The target is the copper resistance protein CopZ from Gemmatimonadota.

Target sequence: MERITLKVSGMSCGHCVQAVRKAITAVEGATLEQLAIGSATVAYDPSRTTVGALIEAVGDAGYDAQEVT

Starting antibody Fv, with its heavy chain (HC) and light chain (LC) each numbered sequentially: VH: EVQLVESGGGLVQPGGSLRLSCATSGFTLPDMLMSWVRQPPGKALEWLGFIRDEHDGSTTEYSASVKGRFSISRDNSQSILYLQMNTLRAEDSATYYCARARAGSFAMFYWGQGTSVTVSS VL: DIVMTQSPSSLAVSAGEKVTMSCKSSQSLFDSDINQNNLAWYQQKPGQSPKLLIYWASTRRSGVPDRFTGSGSGTDFTLTINGVQAEDLAVYYCKQGYSGLTFGGGTKLELK

Here is the predicted structure of the unmutated complex.
Amino acid sequence: MERITLKVSGMSCGHCVQAVRKAITAVEGATLEQLAIGSATVAYDPSRTTVGALIEAVGDAGYDAQEVT
Amino acid sequence: EVQLVESGGGLVQPGGSLRLSCATSGFTLPDMLMSWVRQPPGKALEWLGFIRDEHDGSTTEYSASVKGRFSISRDNSQSILYLQMNTLRAEDSATYYCARARAGSFAMFYWGQGTSVTVSS
Amino acid sequence: DIVMTQSPSSLAVSAGEKVTMSCKSSQSLFDSDINQNNLAWYQQKPGQSPKLLIYWASTRRSGVPDRFTGSGSGTDFTLTINGVQAEDLAVYYCKQGYSGLTFGGGTKLELK
């Protein structure tokens, strides 16, 4: 299990937070640990998924995500 | 699969009005930032405006070239995005695209195939 | 309004060559809140709709080949195609998303 924080651009409200939560929790091998406006912390199994897949899932919900080191 | 299909283009006289439709599927339209872009024949792309997702208030923004003449709306029950064009001019002749963008970058990840509008006497 | 200027307006190269094209903005596109330049590159092949290649100046969209590289910051941006292929024949547009949205005039890529 690895952990990353994504910076999520374009979130402005609590409903946006729920859309991002749904998108991340749908990714197999990923567990959402923290979520707030502009930020998501995700634990994931690198044998099952990737940071790129997490970014794409958030993108499919309508928001840009980028990895924060 | 995300699909965007524009329709409603055609020939219209100067001063006339036309409403374009963008039928959407594969996503929840009111959850997304949507945009209209046009391209006159042989010329560059021109952004026209966008409508923000419902959670961000469905607010609209327009380019200076169309503000006051064009308006963007959607019918969430039918999953259709609209562009209402009033007071049409010859320079409005173009192919019109709808696009789905991401709210942070406003980068347009999905585009329709376009519909043609010709404004001529 | 932010003006976007692309150069050259067209260029012709042989397959396999490295191509660079310029996009300049009248104002900085750097957004300090997100630490990113809000500049995107689109490809439009003849008879087709535009397709997004690059956003945030240098982030390649998933599925875009590695030969496409975006670089630059502030007001000066470059799209590089390292080893041009026949399918890269297109017009390339930059677009700012910092304040409103503005496309550049495009750069047409042709093969000799």
């Amino acid at each position: 299990m690895e952990r990353i924080t994504l910076k999520v651009s374009g979130m402005s409200c609590g409903h946006c937070v729920q859309a991002v939560r749904k998108a991340i929790t749908a990714v197999e091998g990923a567990t959402l640990e923290q979520l707030a406006i502009g930020s998501a912390t995700v634990a994931y199994d690198p044998s099952r998924t990737t940071v790129g897949a997490l970014i794409e899932a958030v993108g499919d919900a309508g928001y840009d995500a980028q990895e924060v080191t | 699969e995300v699909q965007l299909v524009e329709s409603g283009g055609g020939l219209v006289q100067p001063g006339g009005s036309l409403r374009l439709s963008c039928a959407t599927s594969g996503f929840t339209l009111p959850d997304m930032l949507m945009s209209w872009v046009r391209q006159p024949p042989g010329k560059a792309l021109e952004w026209l405006g966008f409508i923000r997702d419902e959670h961000d208030g469905s607010t609209t923004e327009y380019s200076a070239s169309v503000k006051g003449r064009f308006s963007i709306s959607r019918d969430n029950s039918q999953s259709i995005l609209y562009l209402q064009m009033n007071t049409l001019r010859a320079e409005d002749s173009a192919t019109y695209y709808c696009a789905r963008a991401r709210a942070g970058s406003f980068a347009m990840f999905y585009w329709g195939q376009g519909t043609s509008v010709t404004v001529s006497s | 309004d932010i003006v976007m200027t692309q150069s050259p307006s067209s260029l012709a190269v042989s397959a396999g060559e490295k191509v660079t094209m310029s996009c300049k903005s009248s104002q900085s596109l750097f957004d300090s809140d997100i630490n990113q330049n809000n500049l995107a590159w689109y490809q439009q092949k003849p008879g087709q709709s535009p397709k997004l290649l690059i956003y945030w100046a240098s982030t390649r969209r998933s599925g875009v080949p590695d030969r496409f590289t975006g670089s630059g910051s502030g007001t000066d941006f470059t799209l590089t195609i390292n080893g041009v292929q026949a399918e890269d024949l297109a017009v390339y547009y930059c677009k700012q998303g910092y304040s409103g949205l503005t496309f550049g005039g495009g750069t047409k890529l042709e093969l000799k």

Every structure and binding outcome here comes from computation rather than measurement.

Is HC Gly104 to Gln predicted to harm or help the complex with the target? It is predicted to harm it badly. In the starting design, our template, this CDR-H3 glycine only grazes the target's Ser9, Gly10 and Asp64. With Gln, no reliable binding pose emerges. The loop may struggle to fit a side chain in this setting, but the contacts do not establish why.

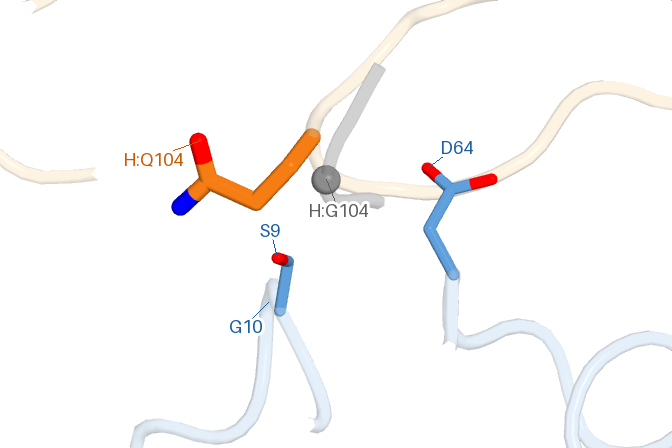
HC Gly104 to Gln near the target's Ser9, Gly10 and Asp64, with the old side chain gray, the new one orange and target residues blue. Throughout, dashed lines are the polar contacts of just the one model drawn; the discussion ignores those that don't recur across predictions.

Would LC Ile34 to Trp with LC Gln36 to His be expected to raise or lower binding? Neither; binding likely stays about level, and the template stands. In CDR-L1, Trp34 keeps the isoleucine's contact with the target's Lys7 and its backbone hydrogen bond to Gln66, while spreading over Val8, Ser9, Ala65 and Gln66. His36 still hydrogen-bonds to Gln66 but loses the glutamine's packing there, and LC Ser62 leaves the target's Glu56. Gains and losses may cancel.

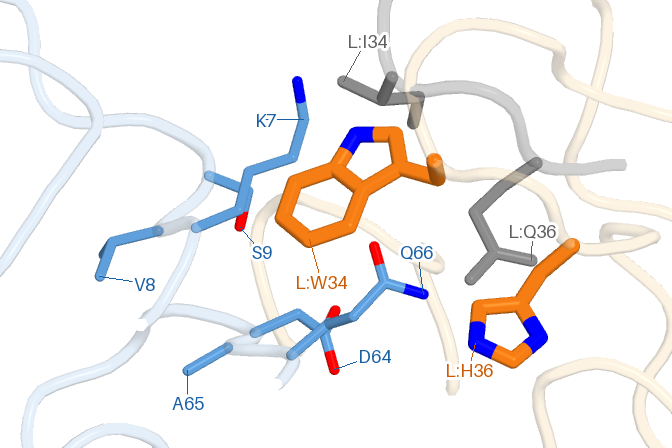
LC Ile34 to Trp and Gln36 to His beside the target's Lys7, Val8, Ser9, Ala65 and Gln66.

What does HC Arg100 to Phe do to predicted binding? It impairs it, so Arg stays. This CDR-H3 residue sits at the fringe of the target's Gly59 and Asp60, and Phe leaves the pose uncertain. A positive side chain may suit the acidic neighborhood better than a hydrophobic ring, even with little direct contact.

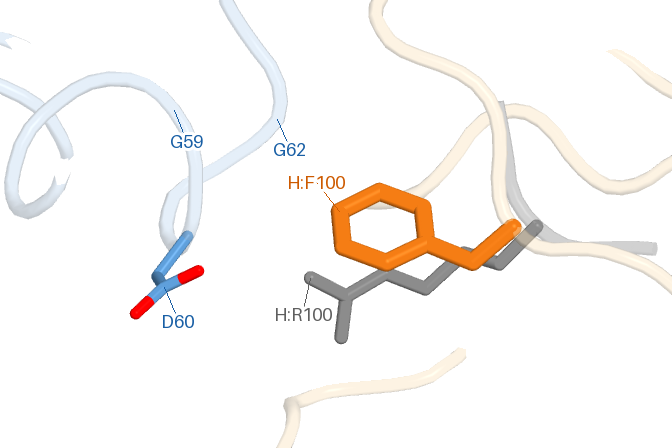
HC Arg100 to Phe near the target's Gly59, Asp60 and Gly62.

Is binding predicted to be better with HC Arg102 to Glu and LC Ile34 to Phe? No, far worse, and neither edit is kept. Arg102, in CDR-H3, forms salt bridges with the target's Glu56 and Asp64 and lies against Gly59 and Gly62, while Ile34 touches Lys7 and Gln66. The edited design has no dependable pose. Placing a negative charge between two acids is the likelier problem, though the edits are not separated here.

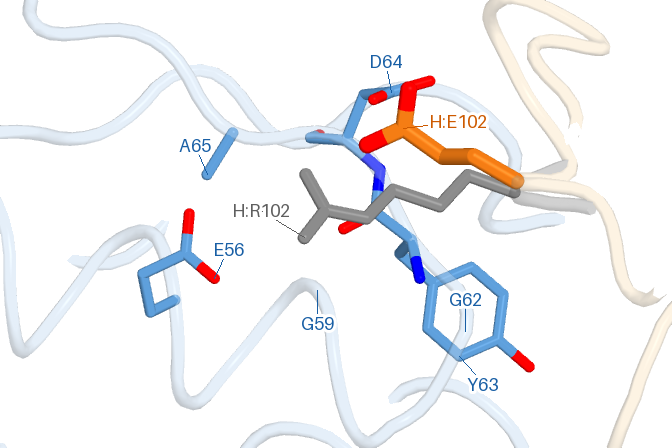
HC Arg102 to Glu, laid onto the template's pose, near the target's Glu56, Gly59, Gly62 and Asp64.

Assume HC His55 to Asn is introduced. Is binding predicted to drop? No, it stays about level, and the template is unchanged. Both side chains rest against the target's Cys13 and His15 from CDR-H2. The smaller amide makes the same contacts, suggesting that histidine's ring is not essential.

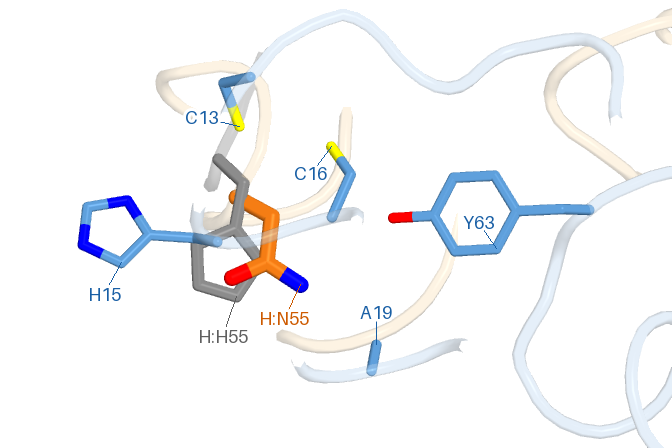
HC His55 to Asn beside the target's Cys13, His15 and Cys16.

Is HC Arg102 to Asn harmful or helpful? Very harmful, by prediction, so it is set aside. The arginine's contacts from the target's Glu56 to Asp64 give way to an unresolved pose. Asn is short and neutral, and probably cannot cover the same surface or pair as well with the acids.

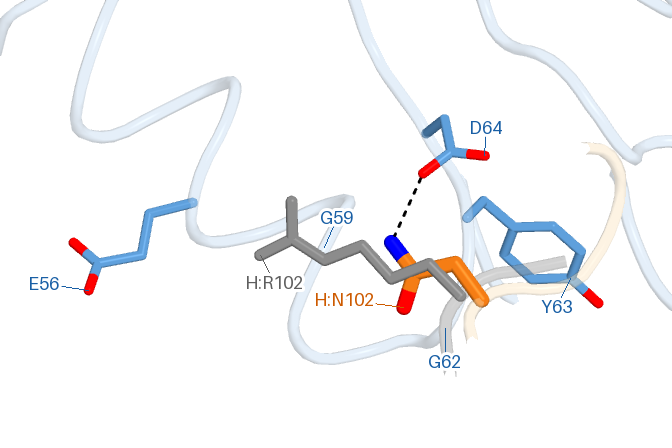
HC Arg102 to Asn near the target's Glu56, Gly62 and Asp64.

Does HC Arg102 to Lys harm or help the modelled complex? It harms it greatly, and Arg remains. Lys preserves the positive charge facing the target's Glu56 and Asp64, yet no convincing pose forms. Charge alone seems insufficient. Arginine's broad, flat guanidinium group may lie over the target's Gly59 and Gly62 in a way that lysine's amine cannot.

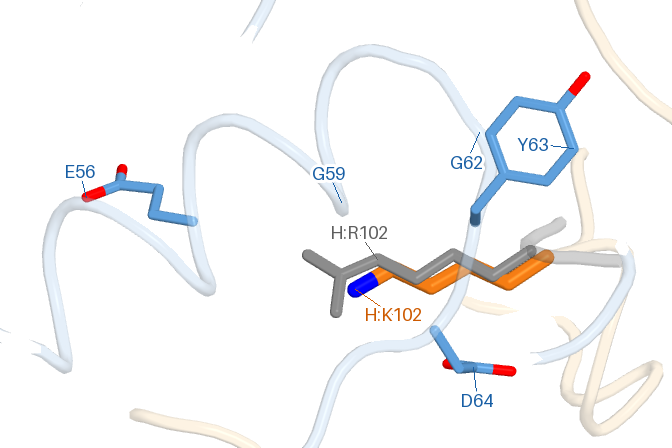
HC Arg102 to Lys near the target's Glu56, Gly59, Gly62 and Asp64.

Relative to the template, would HC Gly104 to Asp be expected to raise or lower binding? Lower it sharply, most likely, so the edit is dropped. The glycine's faint contact with the target's Ser9, Gly10 and Asp64 is replaced by no trustworthy pose. Repulsion from Asp64 could contribute, but neutral Gln fares badly on this template too, so charge cannot explain both.

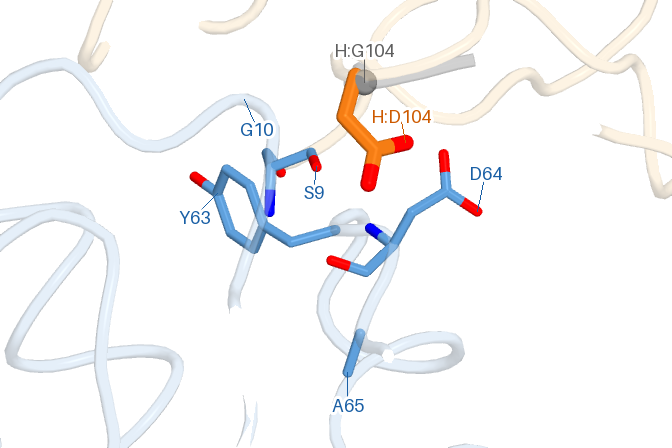
HC Gly104 to Asp, laid onto the template's pose, near the target's Ser9, Gly10 and Asp64.

What do HC Arg100 to Tyr and LC Trp56 to Tyr do to predicted binding? They impair it severely, and both are discarded. Arg100 skims the target's Gly59 and Asp60, and Trp56, in CDR-L2, leans on Asp64. With two tyrosines, the binder cannot be placed with confidence. The result echoes Phe at HC position 100, but shrinking the LC ring may also matter.

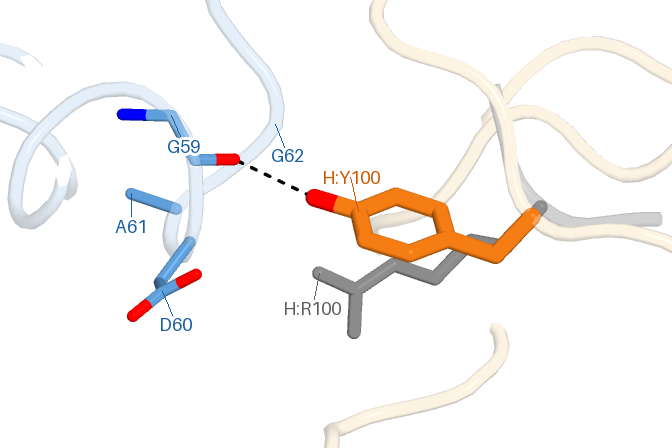
HC Arg100 to Tyr near the target's Gly59, Asp60, Ala61 and Gly62.

Is the binder predicted to bind better with HC Arg102 to Gln? No, much worse, and the template holds. Gln is longer than Asn and can donate hydrogen bonds, but it cannot reproduce the salt bridges to the target's Glu56 and Asp64, and the pose is again uncertain. Arginine's combination of reach, shape and charge appears hard to replace.

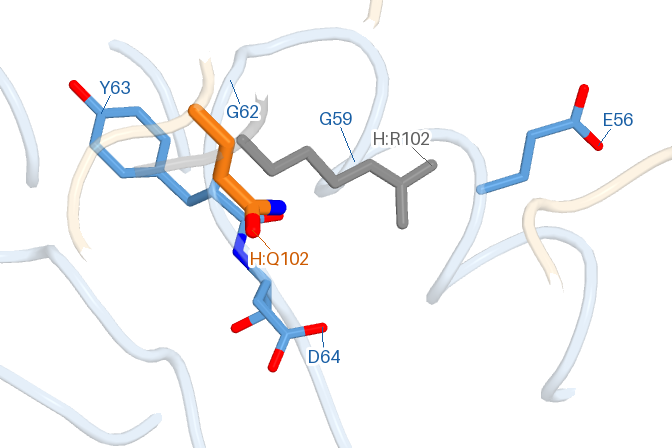
HC Arg102 to Gln near the target's Glu56, Gly59, Gly62 and Asp64.

Assume LC Gly97 to Ser is introduced. Is binding predicted to drop? No, it is predicted to rise, and this design becomes the template. Neither residue at this CDR-L3 position touches the target consistently, but contacts shift elsewhere. LC Trp56 gains packing on the target's Gln66, and LC Ser62 hydrogen-bonds to Glu56. Meanwhile, HC Arg102 loses its salt bridge to Glu56, and LC Gln36 lets go of Gln66. Serine is less flexible than glycine and may steady the neighboring loops, although these contacts give no clear explanation.

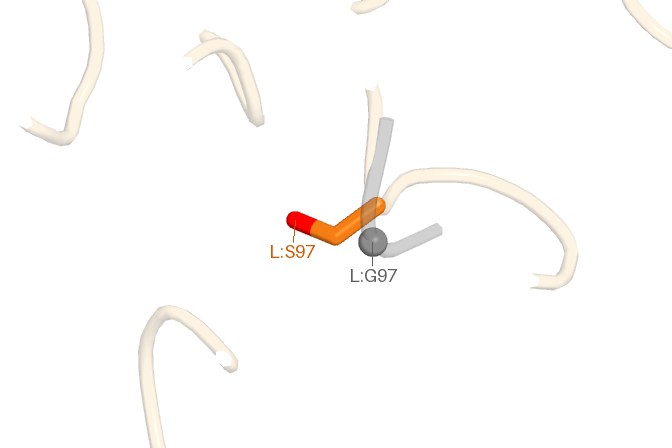
LC Gly97 to Ser, with no target residue close enough to be drawn.

Is HC Arg102 to His harmful or helpful? Harmful, the prediction suggests, so Arg is retained. Like Arg in this template, His hydrogen-bonds to the backbone of the target's Gly59 and lies against Gly59, Gly62 and Asp64. However, the salt bridge to Asp64 becomes an ordinary hydrogen bond. The flat, mostly neutral ring seems to mimic arginine only partly, and the return of LC Gln36's hydrogen bond to Gln66 does not compensate.

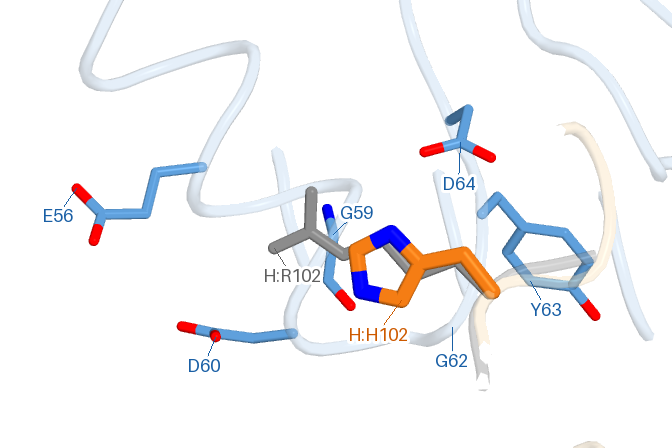
HC Arg102 to His beside the target's Gly59, Gly62 and Asp64.

Is HC Met32 to Lys with HC Arg102 to His predicted to harm or help the complex? It harms it greatly, and the template stays. Met32, in CDR-H1, rests on the target's Ala61, and Arg102 spans Gly59 to Asp64. The pair of edits leaves no credible pose. Since His102 alone keeps a pose and costs less, Lys32 probably adds to the damage by putting a charge against a small nonpolar patch.

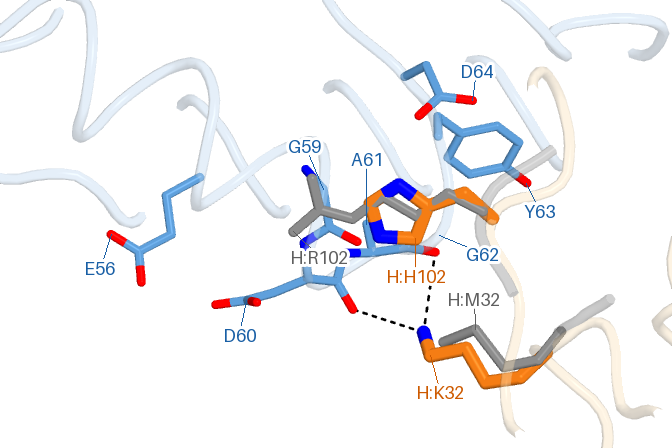
HC Arg102 to His and Met32 to Lys near the target's Gly59, Ala61, Gly62 and Asp64.

On the template carrying LC Ser97, would HC Gly104 to Gln be expected to raise or lower binding? Raise it, most likely, and Gln104 joins the template. Where glycine hardly reaches the target, Gln packs against Ser9 and Asp64 and makes a backbone hydrogen bond with Asp64, although HC Arg102 loses its salt bridge there. The same edit fares very badly in the starting design, which differs only at LC position 97. Ser97 may arrange the loops so that Gln fits, and an edit's value evidently depends on its background.

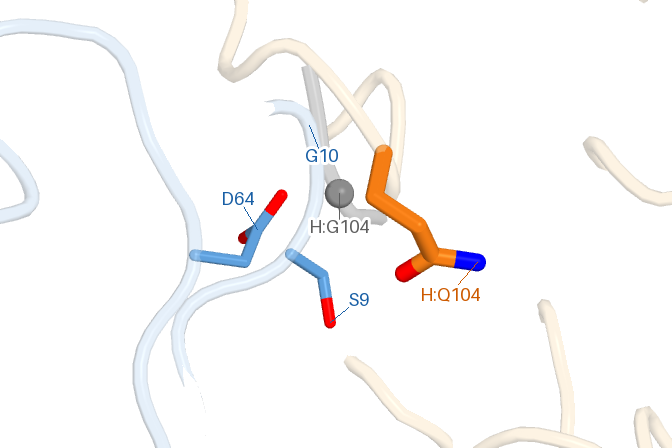
HC Gly104 to Gln beside the target's Ser9, Gly10 and Asp64.

What do HC Asp53 to Asn and HC His55 to Tyr do to predicted binding? They enhance it, and both CDR-H2 edits are kept. Asp53 has no lasting target contact, whereas Asn just brushes the target's Tyr63. Tyr55 lies against Cys13 and His15 as histidine does, but without the hydrogen bond to His15 present in this template. A larger ring or one less negative charge could help; neither edit is tested alone.

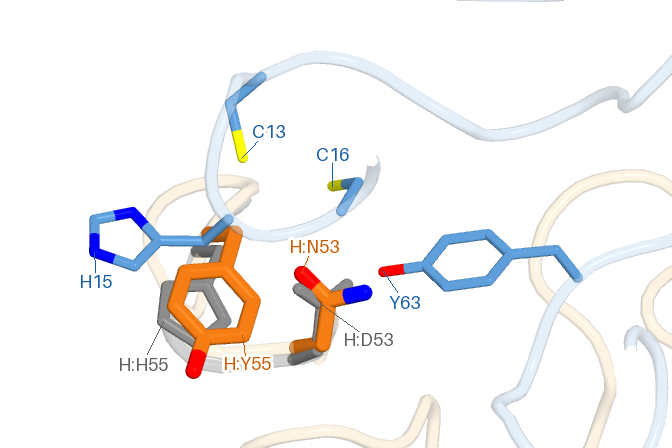
HC His55 to Tyr and Asp53 to Asn near the target's Cys13, His15 and Tyr63.

The best design overall carries LC Ser97 with HC Asn53, Tyr55 and Gln104. It has a confidently modelled interface and is predicted to bind far better than the start.

Final sequence: VH: EVQLVESGGGLVQPGGSLRLSCATSGFTLPDMLMSWVRQPPGKALEWLGFIRNEYDGSTTEYSASVKGRFSISRDNSQSILYLQMNTLRAEDSATYYCARARAQSFAMFYWGQGTSVTVSS VL: DIVMTQSPSSLAVSAGEKVTMSCKSSQSLFDSDINQNNLAWYQQKPGQSPKLLIYWASTRRSGVPDRFTGSGSGTDFTLTINGVQAEDLAVYYCKQSYSGLTFGGGTKLELK

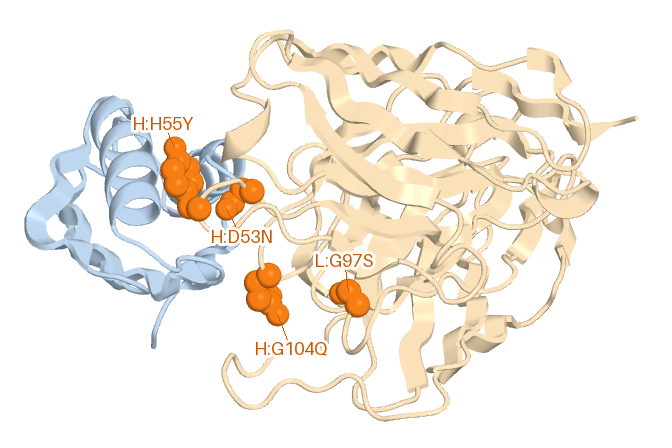
The whole final complex, with the target pale blue, the binder pale orange and side chains that differ from the start as orange spheres.

For this target, the predictions favor an interface centered on CDR-H3. HC Arg102 covers the target's Gly59, Gly62 and Asp64, and its shape probably matters, since it ends with neither original salt bridge. Small HC Ala103 fits against Gly10 and Tyr63 and pairs with the backbone of Gly62. Polar HC Gln104 and Ser105 hydrogen-bond to Asp64, with Gln104 favored only alongside LC Ser97.

Around this center, the predictions favor nonpolar HC Met32 on the target's Ala61, and HC Tyr55 on Cys13 and His15 in combination with HC Asn53. HC Asp56 hydrogen-bonds to Ser12. LC Asp33 and Ile34 make backbone hydrogen bonds with Lys7 and Gln66, and LC Trp56 lays its large ring over Asp64 to Gln66. Extra bulk at LC position 34, paired with His36, brings no predicted gain. The predictions argue against replacing HC Arg102, even with Lys, and against an aromatic ring at HC position 100, Lys at HC position 32 and, at least in the starting background, Asp at HC position 104.